# Mutational analysis of a helical minibinder against a DUF3293 protein

The target was a DUF3293 domain-containing protein from Pseudomonadota, possibly represented here by a single domain.

Target sequence: MSRRRDDLARAYRRARYRVADGDAAFDMRIGEPCEPLRALMARRGVGRAAFLTACNPGSAPQSDDDNRAAQALLRAAVESAGFVVFDGAGLDPDGDWPPEPSLLVLGIDRERAAALAERFGQNAFVWLAADATPVLVWTGAPDDAGHG

The starting design was a minibinder of 75 residues arranged in two helices.

Starting sequence: NKDIRRAIRFVKMAIGILDDIWEKLYKAREKSKDKKTSKKLSKLYRIVVKALNIALKVLIALEELDEEEEEEEEE

In silico complex, binder last:
């Protein structure tokens, strides 16, 4: 249980969280201030954001088609609620896993972001406050280590 | 097409209502201290999530149709 979460936390902290902003892109890392993100949030007049994905629920790989369908639902959910989004991806710096499509959702509050992450079966998500230093936030109880 | 655009507006309104229900159920489940109530809330939560996913699929399909019709009109 705690070893599995420790392994996931290590992987999530190593990951790069890429955001596409028009023709440009920038990468975020957990615990490191990100000036391009701070500038983006300032230009859009928001002091908070979340980096979310619907891909690979439970950190279990699934087909590209299933990930695409899940991500389309996430996008539709946040856009229909009126949030501005930017395309993004979670990246493994060593290439051990393929890029994971994601969304940067501007202006969303932390509780709603956590609820969305749980709704799409995610173990954690990346939370962003005005200082633009990404923070890993875990969803729910550590696990469902009971079978099933 | 005006009918497609009107349907998009209505399904977005329906999604908004379902989102409100979803948020209320999420919060109620998080606050519940009674196991039986928590299980009932979790069941209702999952049903509402299914309804949201269906409505979102309808929205996606309608937006695709609206885009296709705009492309045909431009020809």
């Amino acid at each position: 249980m705690s070893r599995r979460r420790d392994d996931l936390a290590r992987a999530y902290r190593r990951a790069r969280y890429r955001v596409a902003d028009g023709d440009a892109a920038f990468d975020m890392r957990i615990g490191e201030p990100c000036e391009p993100l701070r500038a983006l949030m300032a230009r859009r007049g928001v002091g908070r954001a979340a980096f979310l994905t619907a891909c690979n629920p439970g950190s279990a790989p699934q087909s590209d088609d299933d990930n695409r369908a899940a991500q389309a639902l996430l996008r539709a959910a946040v856009e229909s609620a009126g949030f501005v989004v930017f395309d993004g991806a979670g990246l493994d710096p060593d290439g051990d896993w393929p890029p994971e499509p994601s969304l940067l959702v501007l202006g969303i509050d932390r509780e709603r972001a956590a609820a969305l992450a749980e709704r799409f079966g995610q173990n954690a998500f990346v939370w962003l406050a005005a200082d633009a230093t990404p923070v890993l936030v875990w969803t729910g109880a550590p696990d469902d280590a009971g079978h099933g | 097409n005006k009918d497609i655009r009107r349907a998009i507006r209505f399904v977005k309104m329906a999604i908004g209502i379902l989102d409100d229900i979803w948020e209320k159920l999420y919060k109620a489940r998080e606050k519940s201290k009674d196991k039986k109530t928590s299980k009932k809330l979790s069941k209702l939560y999952r049903i509402v999530v299914k309804a949201l996913n269906i409505a979102l699929k309808v929205l996606i399909a309608l937006e695709e149709l609206d885009e296709e019709e705009e492309e045909e009109e431009e020809e």

The site lay on two helical stretches of the target. One was uncharged and presented A72, L73, A76, A77 and S80. In the other, A114, A115 and L116 lay among the charged residues E111, R112, E118 and R119.

Each mutant was made from, and compared with, the best design up to that point, termed the template. All structures and effects on binding were predicted computationally, and none was measured in an experiment.

## I15L, W22G and L59Q

The first mutant combined I15L and W22G in the binder's first helix with L59Q in its second. W22 had rested against target A115, L116 and R119, whereas I15 and L59 had only grazed target S80. The mutant was predicted to bind much more weakly, and no reliable binding pose emerged. Glycine removes the whole indole ring and favors helices poorly, which could explain the loss, although the other mutations may have contributed.

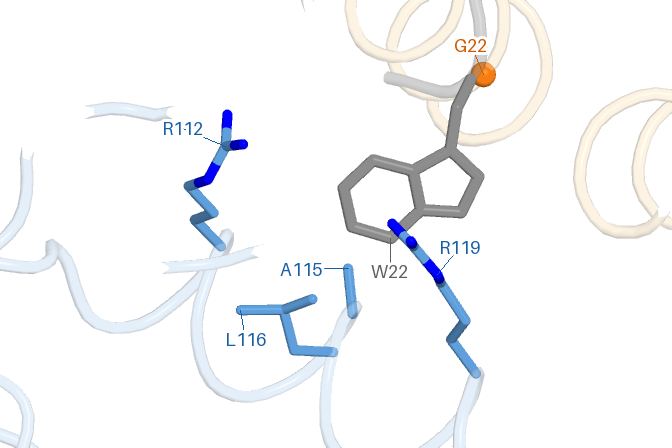
W22G overlaid on the template's pose, with the old side chain in gray, the new residue in orange and target R112, A115, L116 and R119 in blue. Throughout, dashed lines are the polar contacts of just the one model drawn; the text goes by what most predictions agree on, which may be fewer bonds.

## W22L

The single mutation W22L put a smaller hydrophobic residue in place of the ring that met target A115, L116 and R119. It was predicted to destabilize the complex, and the binder's placement became uncertain. Since leucine suits a helix well, the likely shortcoming was that it could not cover the same surface as the broad, flat tryptophan.

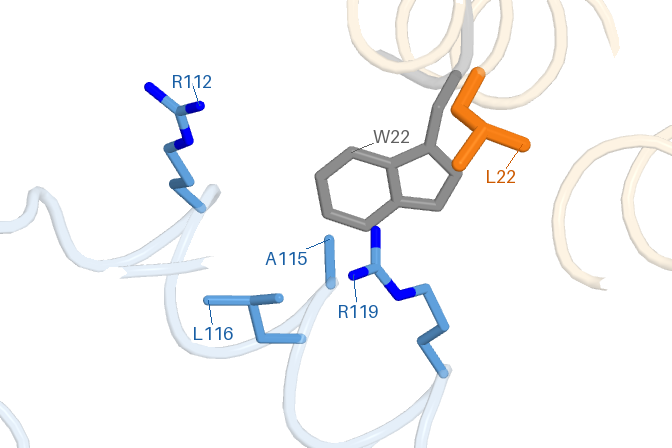
Binder W22L beside target R112, A115, L116 and R119.

## E23K and I60S

E23K reversed the charge of a first-helix residue paired with target R112, while I60S replaced a second-helix residue lying against target A72 and A76. Together they were expected to hurt binding severely, and no pose could be assigned with confidence. Repulsion between lysine and arginine, or the loss of nonpolar cover over the alanines, could each have been responsible.

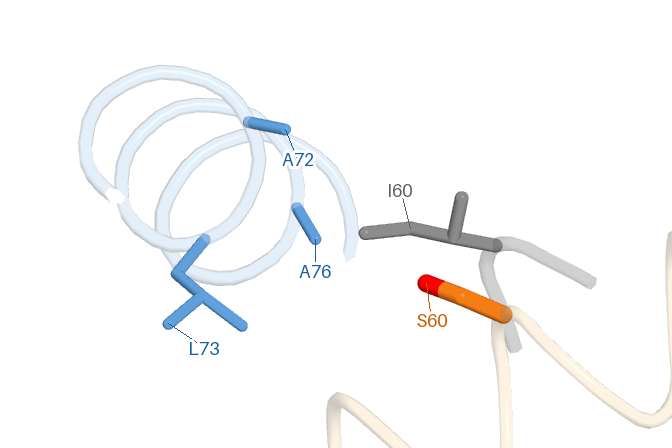
Binder I60S with target A72, L73 and A76.

## D19G

D19, in the binder's first helix, formed salt bridges with target R112 and R119. The mutation D19G was predicted to destabilize the complex greatly and left no dependable pose. The loss of an acid between the arginines was a plausible cause, perhaps compounded by glycine loosening the helix.

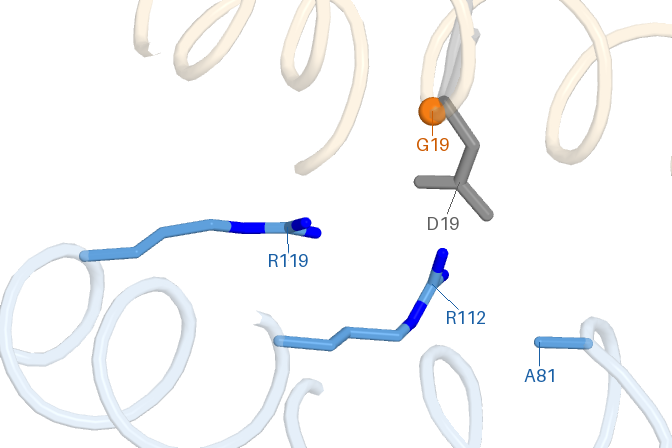
Binder D19G overlaid on the template's pose, with target A81, R112 and R119.

## I15V and K57R

I15V shortened a first-helix residue that brushed target S80, and K57R altered a second-helix residue that just reached target L73. This mutant was predicted to bind more tightly and became the template. V15 remained a marginal contact, but R57 now lay against target L73. The fuller contact suggested that arginine supplied the gain, although neither mutation was examined alone.

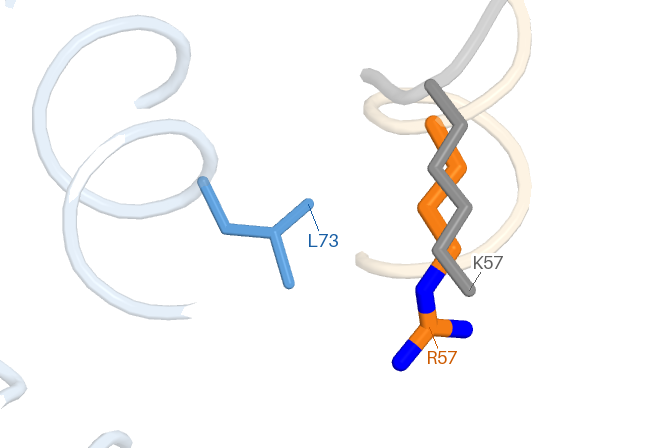
Binder K57R next to target L73.

## E23M

E23M replaced the first-helix glutamate that paired with target R112 by a flexible, uncharged side chain. The mutation was predicted to stabilize the complex substantially and was carried forward.

M23 packed against target R112. Elsewhere, binder N53 gained a hydrogen bond to target R119, while binder D19 lost its salt bridge to that residue. Arginine offers an aliphatic stem and a flat face as well as a charge, and methionine may have used that surface without the cost of desolvating a carboxylate. The rearrangement around R119 may also have mattered.

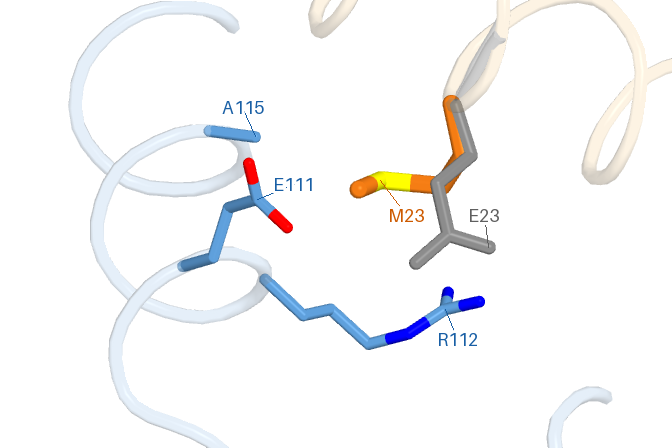
Binder E23M among target E111, R112 and A115.

## Y26F, Y45K and I60V

Y26F removed the hydroxyl from a first-helix tyrosine resting on target E111 and A115. In the second helix, Y45K replaced a ring that skimmed target A115, E118 and R119, and I60V trimmed a residue covering target A72, L73 and A76. Much weaker binding was predicted, with no trustworthy pose. Two of the mutations were conservative, but their effects could not be separated from that of the new lysine.

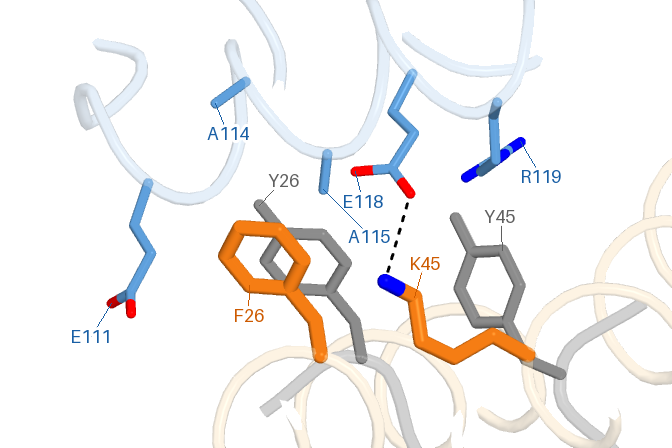
Binder Y26F and Y45K with target E111, A114, A115, E118 and R119.

## R5Y

R5Y changed a residue early in the first helix that had no lasting contact with the target. It was expected neither to help nor to hurt, and the template was retained. The tyrosine likewise stayed out of the interface, which probably explained the indifference.

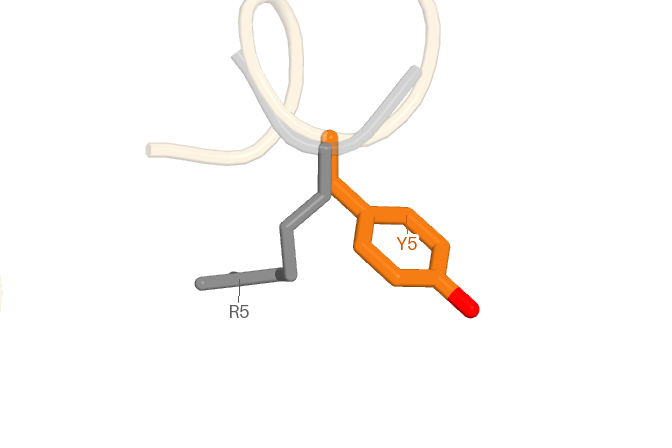
Binder R5Y, with no target residue close enough to be drawn.

## Y26D and V49I

Y26D exchanged the ring lying on target E111 and A115 for a short acid, and V49I enlarged a second-helix residue touching target R119. The pair was predicted to destabilize the complex markedly. I49 preserved its contact, but D26 scarcely reached A115. Binder K27 also stopped packing against target E111, and binder E30 no longer lay near target E118. Placing a small acid on a surface flanked by glutamates seemed the likelier cause, though V49I could not be excluded.

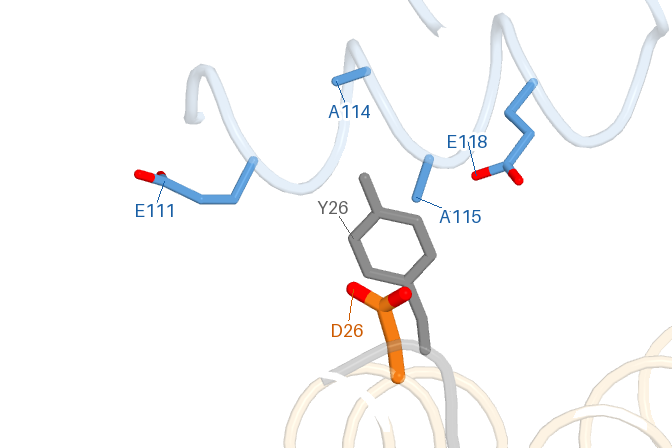
Binder Y26D facing target E111, A114, A115 and E118.

## Y26R and L52A

Y26R introduced a positive charge where tyrosine had met target E111 and A115, while L52A shortened a second-helix residue set against target R119. The mutant was predicted to bind far more weakly.

R26 kept contact with target A115 and formed a salt bridge with target E118, but A52 hardly reached R119. Binder D19 switched its salt bridge from target R112 to R119, and binder M23 gained contact with target E111 and A115. The new interactions apparently could not repay the loss of the aromatic ring, the leucine or both.

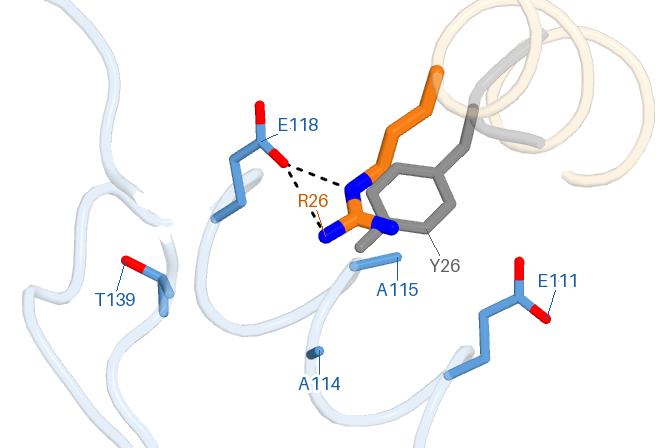
Binder Y26R with target E111, A114, A115, E118 and T139.

## M23E, Y26E and L52D

Acids replaced three binder residues: M23, which touched target R112; Y26, which touched target E111 and A115; and L52, which touched target R119. These mutations were expected to hurt greatly, and the binder could not be placed reliably. M23E undid an earlier gain, and the others probably removed further nonpolar packing. Nearby arginines were evidently not enough to make this set of acids favorable.

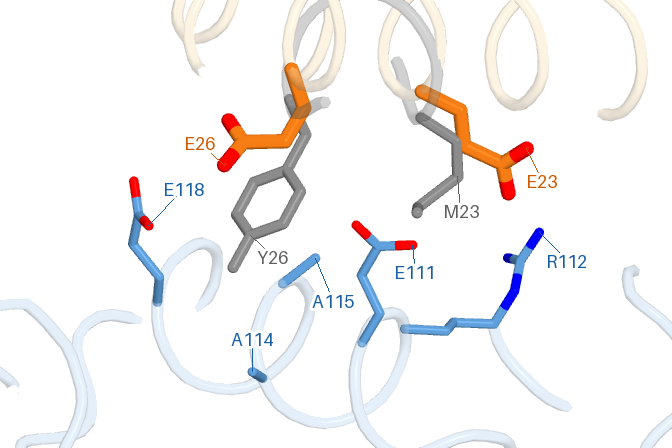
Binder Y26E and M23E overlaid on the template's pose, with target E111, R112, A114, A115 and E118.

## L65E

L65E placed an acid late in the second helix, where leucine had made no persistent target contact. The predicted stability of the complex was essentially unchanged, and the mutation was not kept. E65 also found no partner on the target, so its charge presumably mattered little.

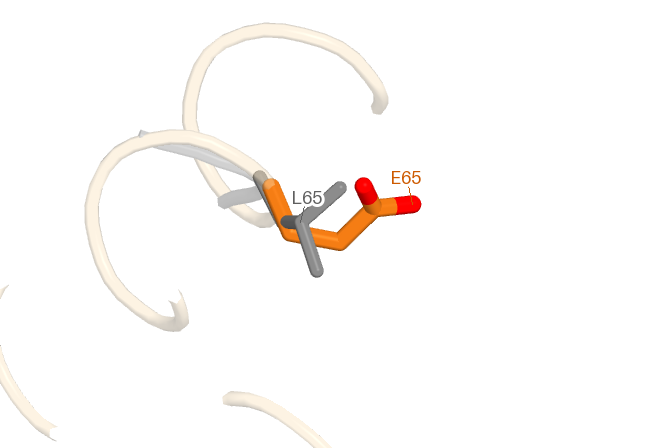
Binder L65E, with no target residue within drawing range.

## E30K, N53T and L56E

E30K reversed a first-helix charge that sat close to the like charge of target E118. In the second helix, N53T altered a residue that touched target L73 and hydrogen-bonded to target R119, and L56E replaced a leucine lying on target A76 and A77. The combination was predicted to stabilize the complex, and it became the template.

K30 formed a salt bridge with E118, and T53 preserved the asparagine's interactions. E56 gave up A76 but stayed against A77 and paired with R119, while binder M23 gained contact with target A115. Better charge matching was the probable explanation, although no single mutation could be credited.

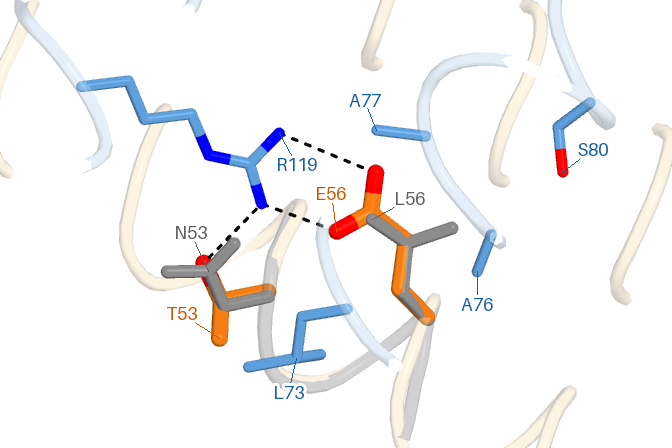
Binder L56E and N53T with target L73, A76, A77, S80 and R119.

## F10A and A14V

F10A and A14V altered the bulk of two first-helix residues that did not consistently touch the target. The mutant was predicted to bind about as tightly as the template and was not adopted. Neither new residue engaged the target, suggesting that these positions lay outside the binding face.

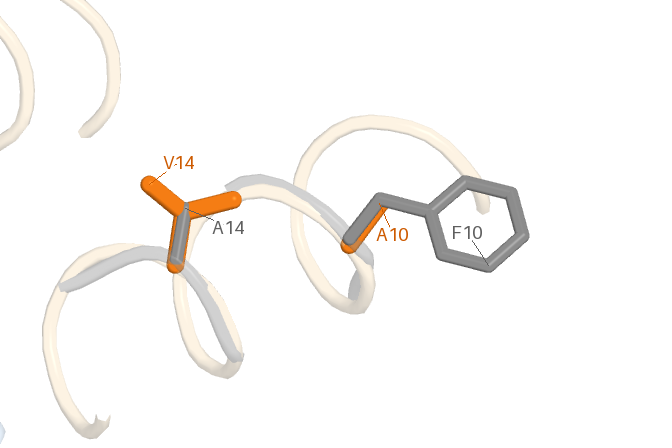
Binder F10A and A14V, with no target residue near enough to show.

## D20S, I21L and K50R

D20S and I21L in the first helix were combined with K50R in the second, all at positions without sustained target contact. No appreciable effect on binding was predicted, so the template stood. The replacements also made no steady contacts. Although close in sequence to interface residues, they probably pointed elsewhere, since each step along a helix turns a side chain by about 100 degrees.

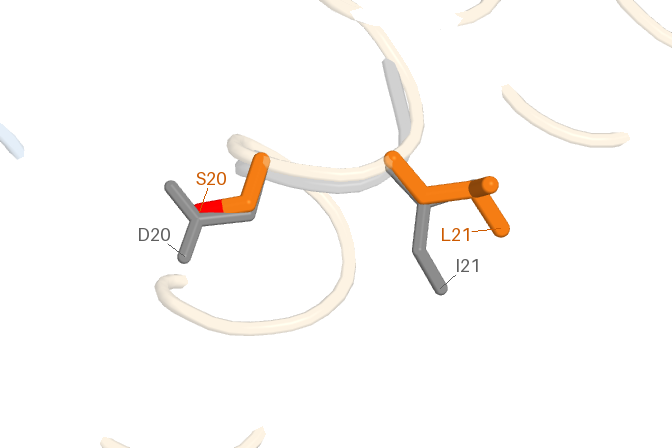
Binder D20S and I21L, with the target too distant to be drawn.

## D19N and K27Q

Two first-helix charges were replaced by neutral amides. D19 had formed a salt bridge with target R112, and K27 had both packed against and paired with target E111. The mutations were expected to hurt binding. N19 and Q27 hydrogen-bonded to the same partners, and Q27 retained the packing. Because the partners were preserved, charge itself appeared to matter at one or both positions.

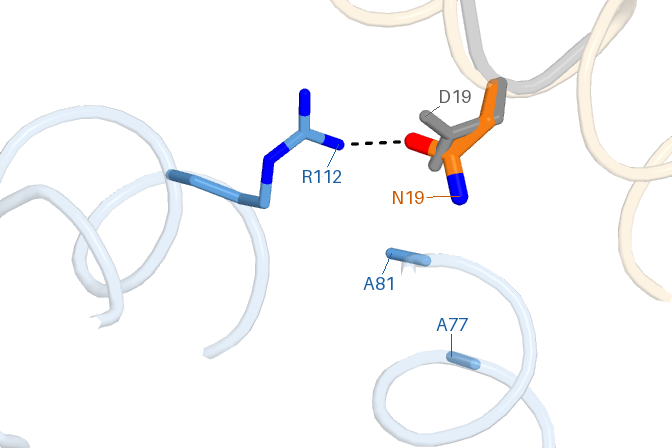
Binder D19N with target A77, A81 and R112.

## K24R, L25V and E72K

K24R and L25V lay in the binder's first helix and E72K near the end of its second; none of the original residues had a regular partner on the target. The complex was predicted to be about as stable as before, and the mutations were set aside. The new residues remained outside the interface. Binder Y26 lost its packing against target E111, hinting that this part of its contact was dispensable.

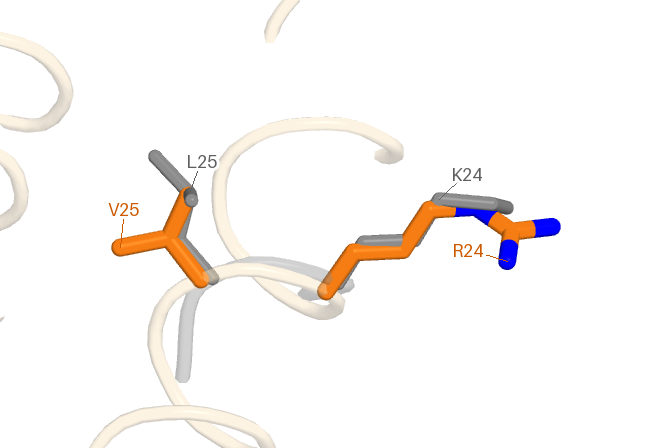
Binder K24R and L25V, with no target residue close enough to appear.

## F10A

F10A alone removed a first-helix ring that had no stable contact with the target. It was expected to make little difference and was not retained. Alanine was equally uninvolved, which argued against the earlier pairing with A14V having concealed opposing effects.

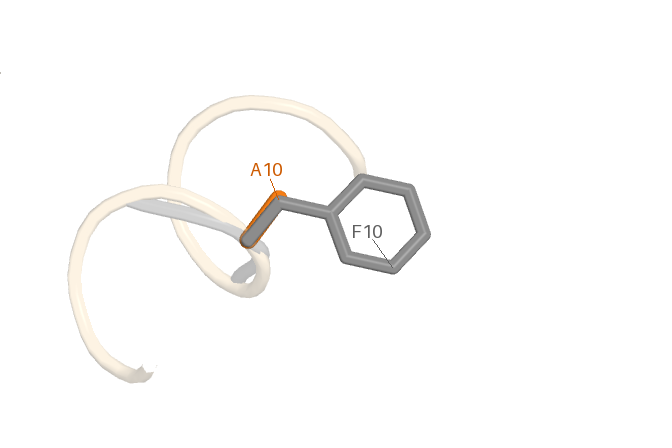
Binder F10A, with no target residue in drawing range.

## I21L and K24R

I21L and K24R were conservative mutations at first-helix positions that lacked steady target contacts. Predicted binding was neither appreciably tighter nor weaker, and the template was kept. Both replacements stayed off the interface, the likely reason that they were tolerated.

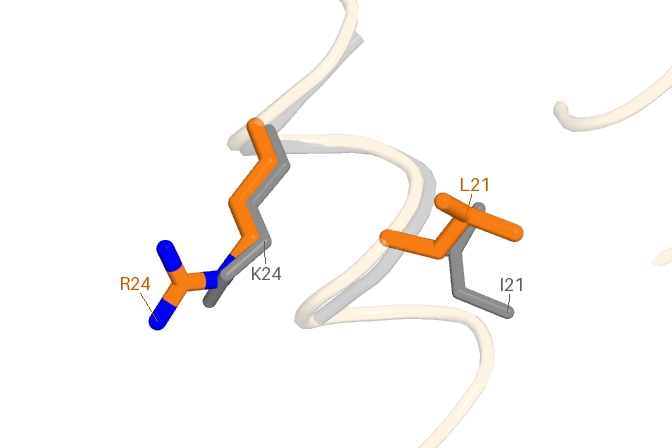
Binder I21L and K24R, with no target residue near enough to be included.

## The design carrying I15V, E23M, E30K, N53T, L56E and K57R

The best design overall accumulated these six mutations. It was predicted to bind far more tightly than the starting design, and its interface was modelled with confidence.

Final sequence: NKDIRRAIRFVKMAVGILDDIWMKLYKARKKSKDKKTSKKLSKLYRIVVKALTIAERVLIALEELDEEEEEEEEE

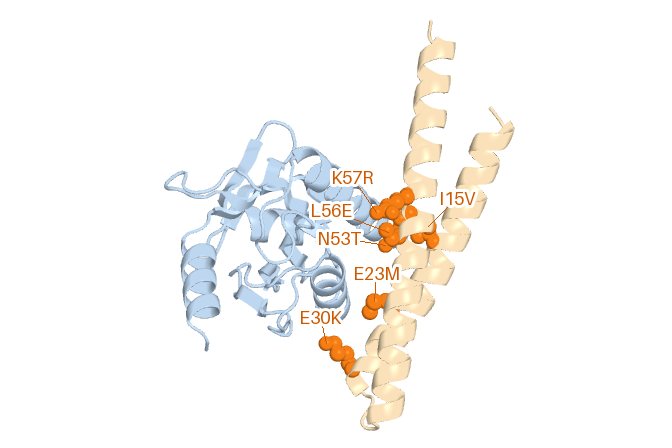
The whole final complex, with the target in pale blue, the binder in pale orange and side chains that differ from the start as orange spheres.

On the binder's first helix, the predictions favored bulky packing residues bordered by complementary charges. W22 covered target A115, L116 and R119, and leucine was an inadequate substitute. Methionine at position 23, against target R112 and A115, was strongly preferred to glutamate. Y26 lay on target E111 and A115, and every mutant lacking it was predicted to bind much more weakly, although each carried other mutations. Around this core, the favored arrangement was an acid at position 19 for target R112, a base at 27 for target E111, and bases at 29 and 30 for target E118.

On the second helix, the favored design surrounded target R119 with nonpolar V49 and L52, a hydrogen bond from T53 and the negative charge of E56. Binder R57 lay against target L73, and the hydrophobic I60 covered target A72, L73 and A76. These preferences were less certain, because they rested on combined mutations.

The predictions argued against shrinking the packing residues at binder positions 22, 26, 52 and 60, placing charges at 23, 26 or 52, putting glycine at 19, or neutralizing 19 and 27 together. Positions away from the interface tolerated the mutations tried but offered no predicted gain.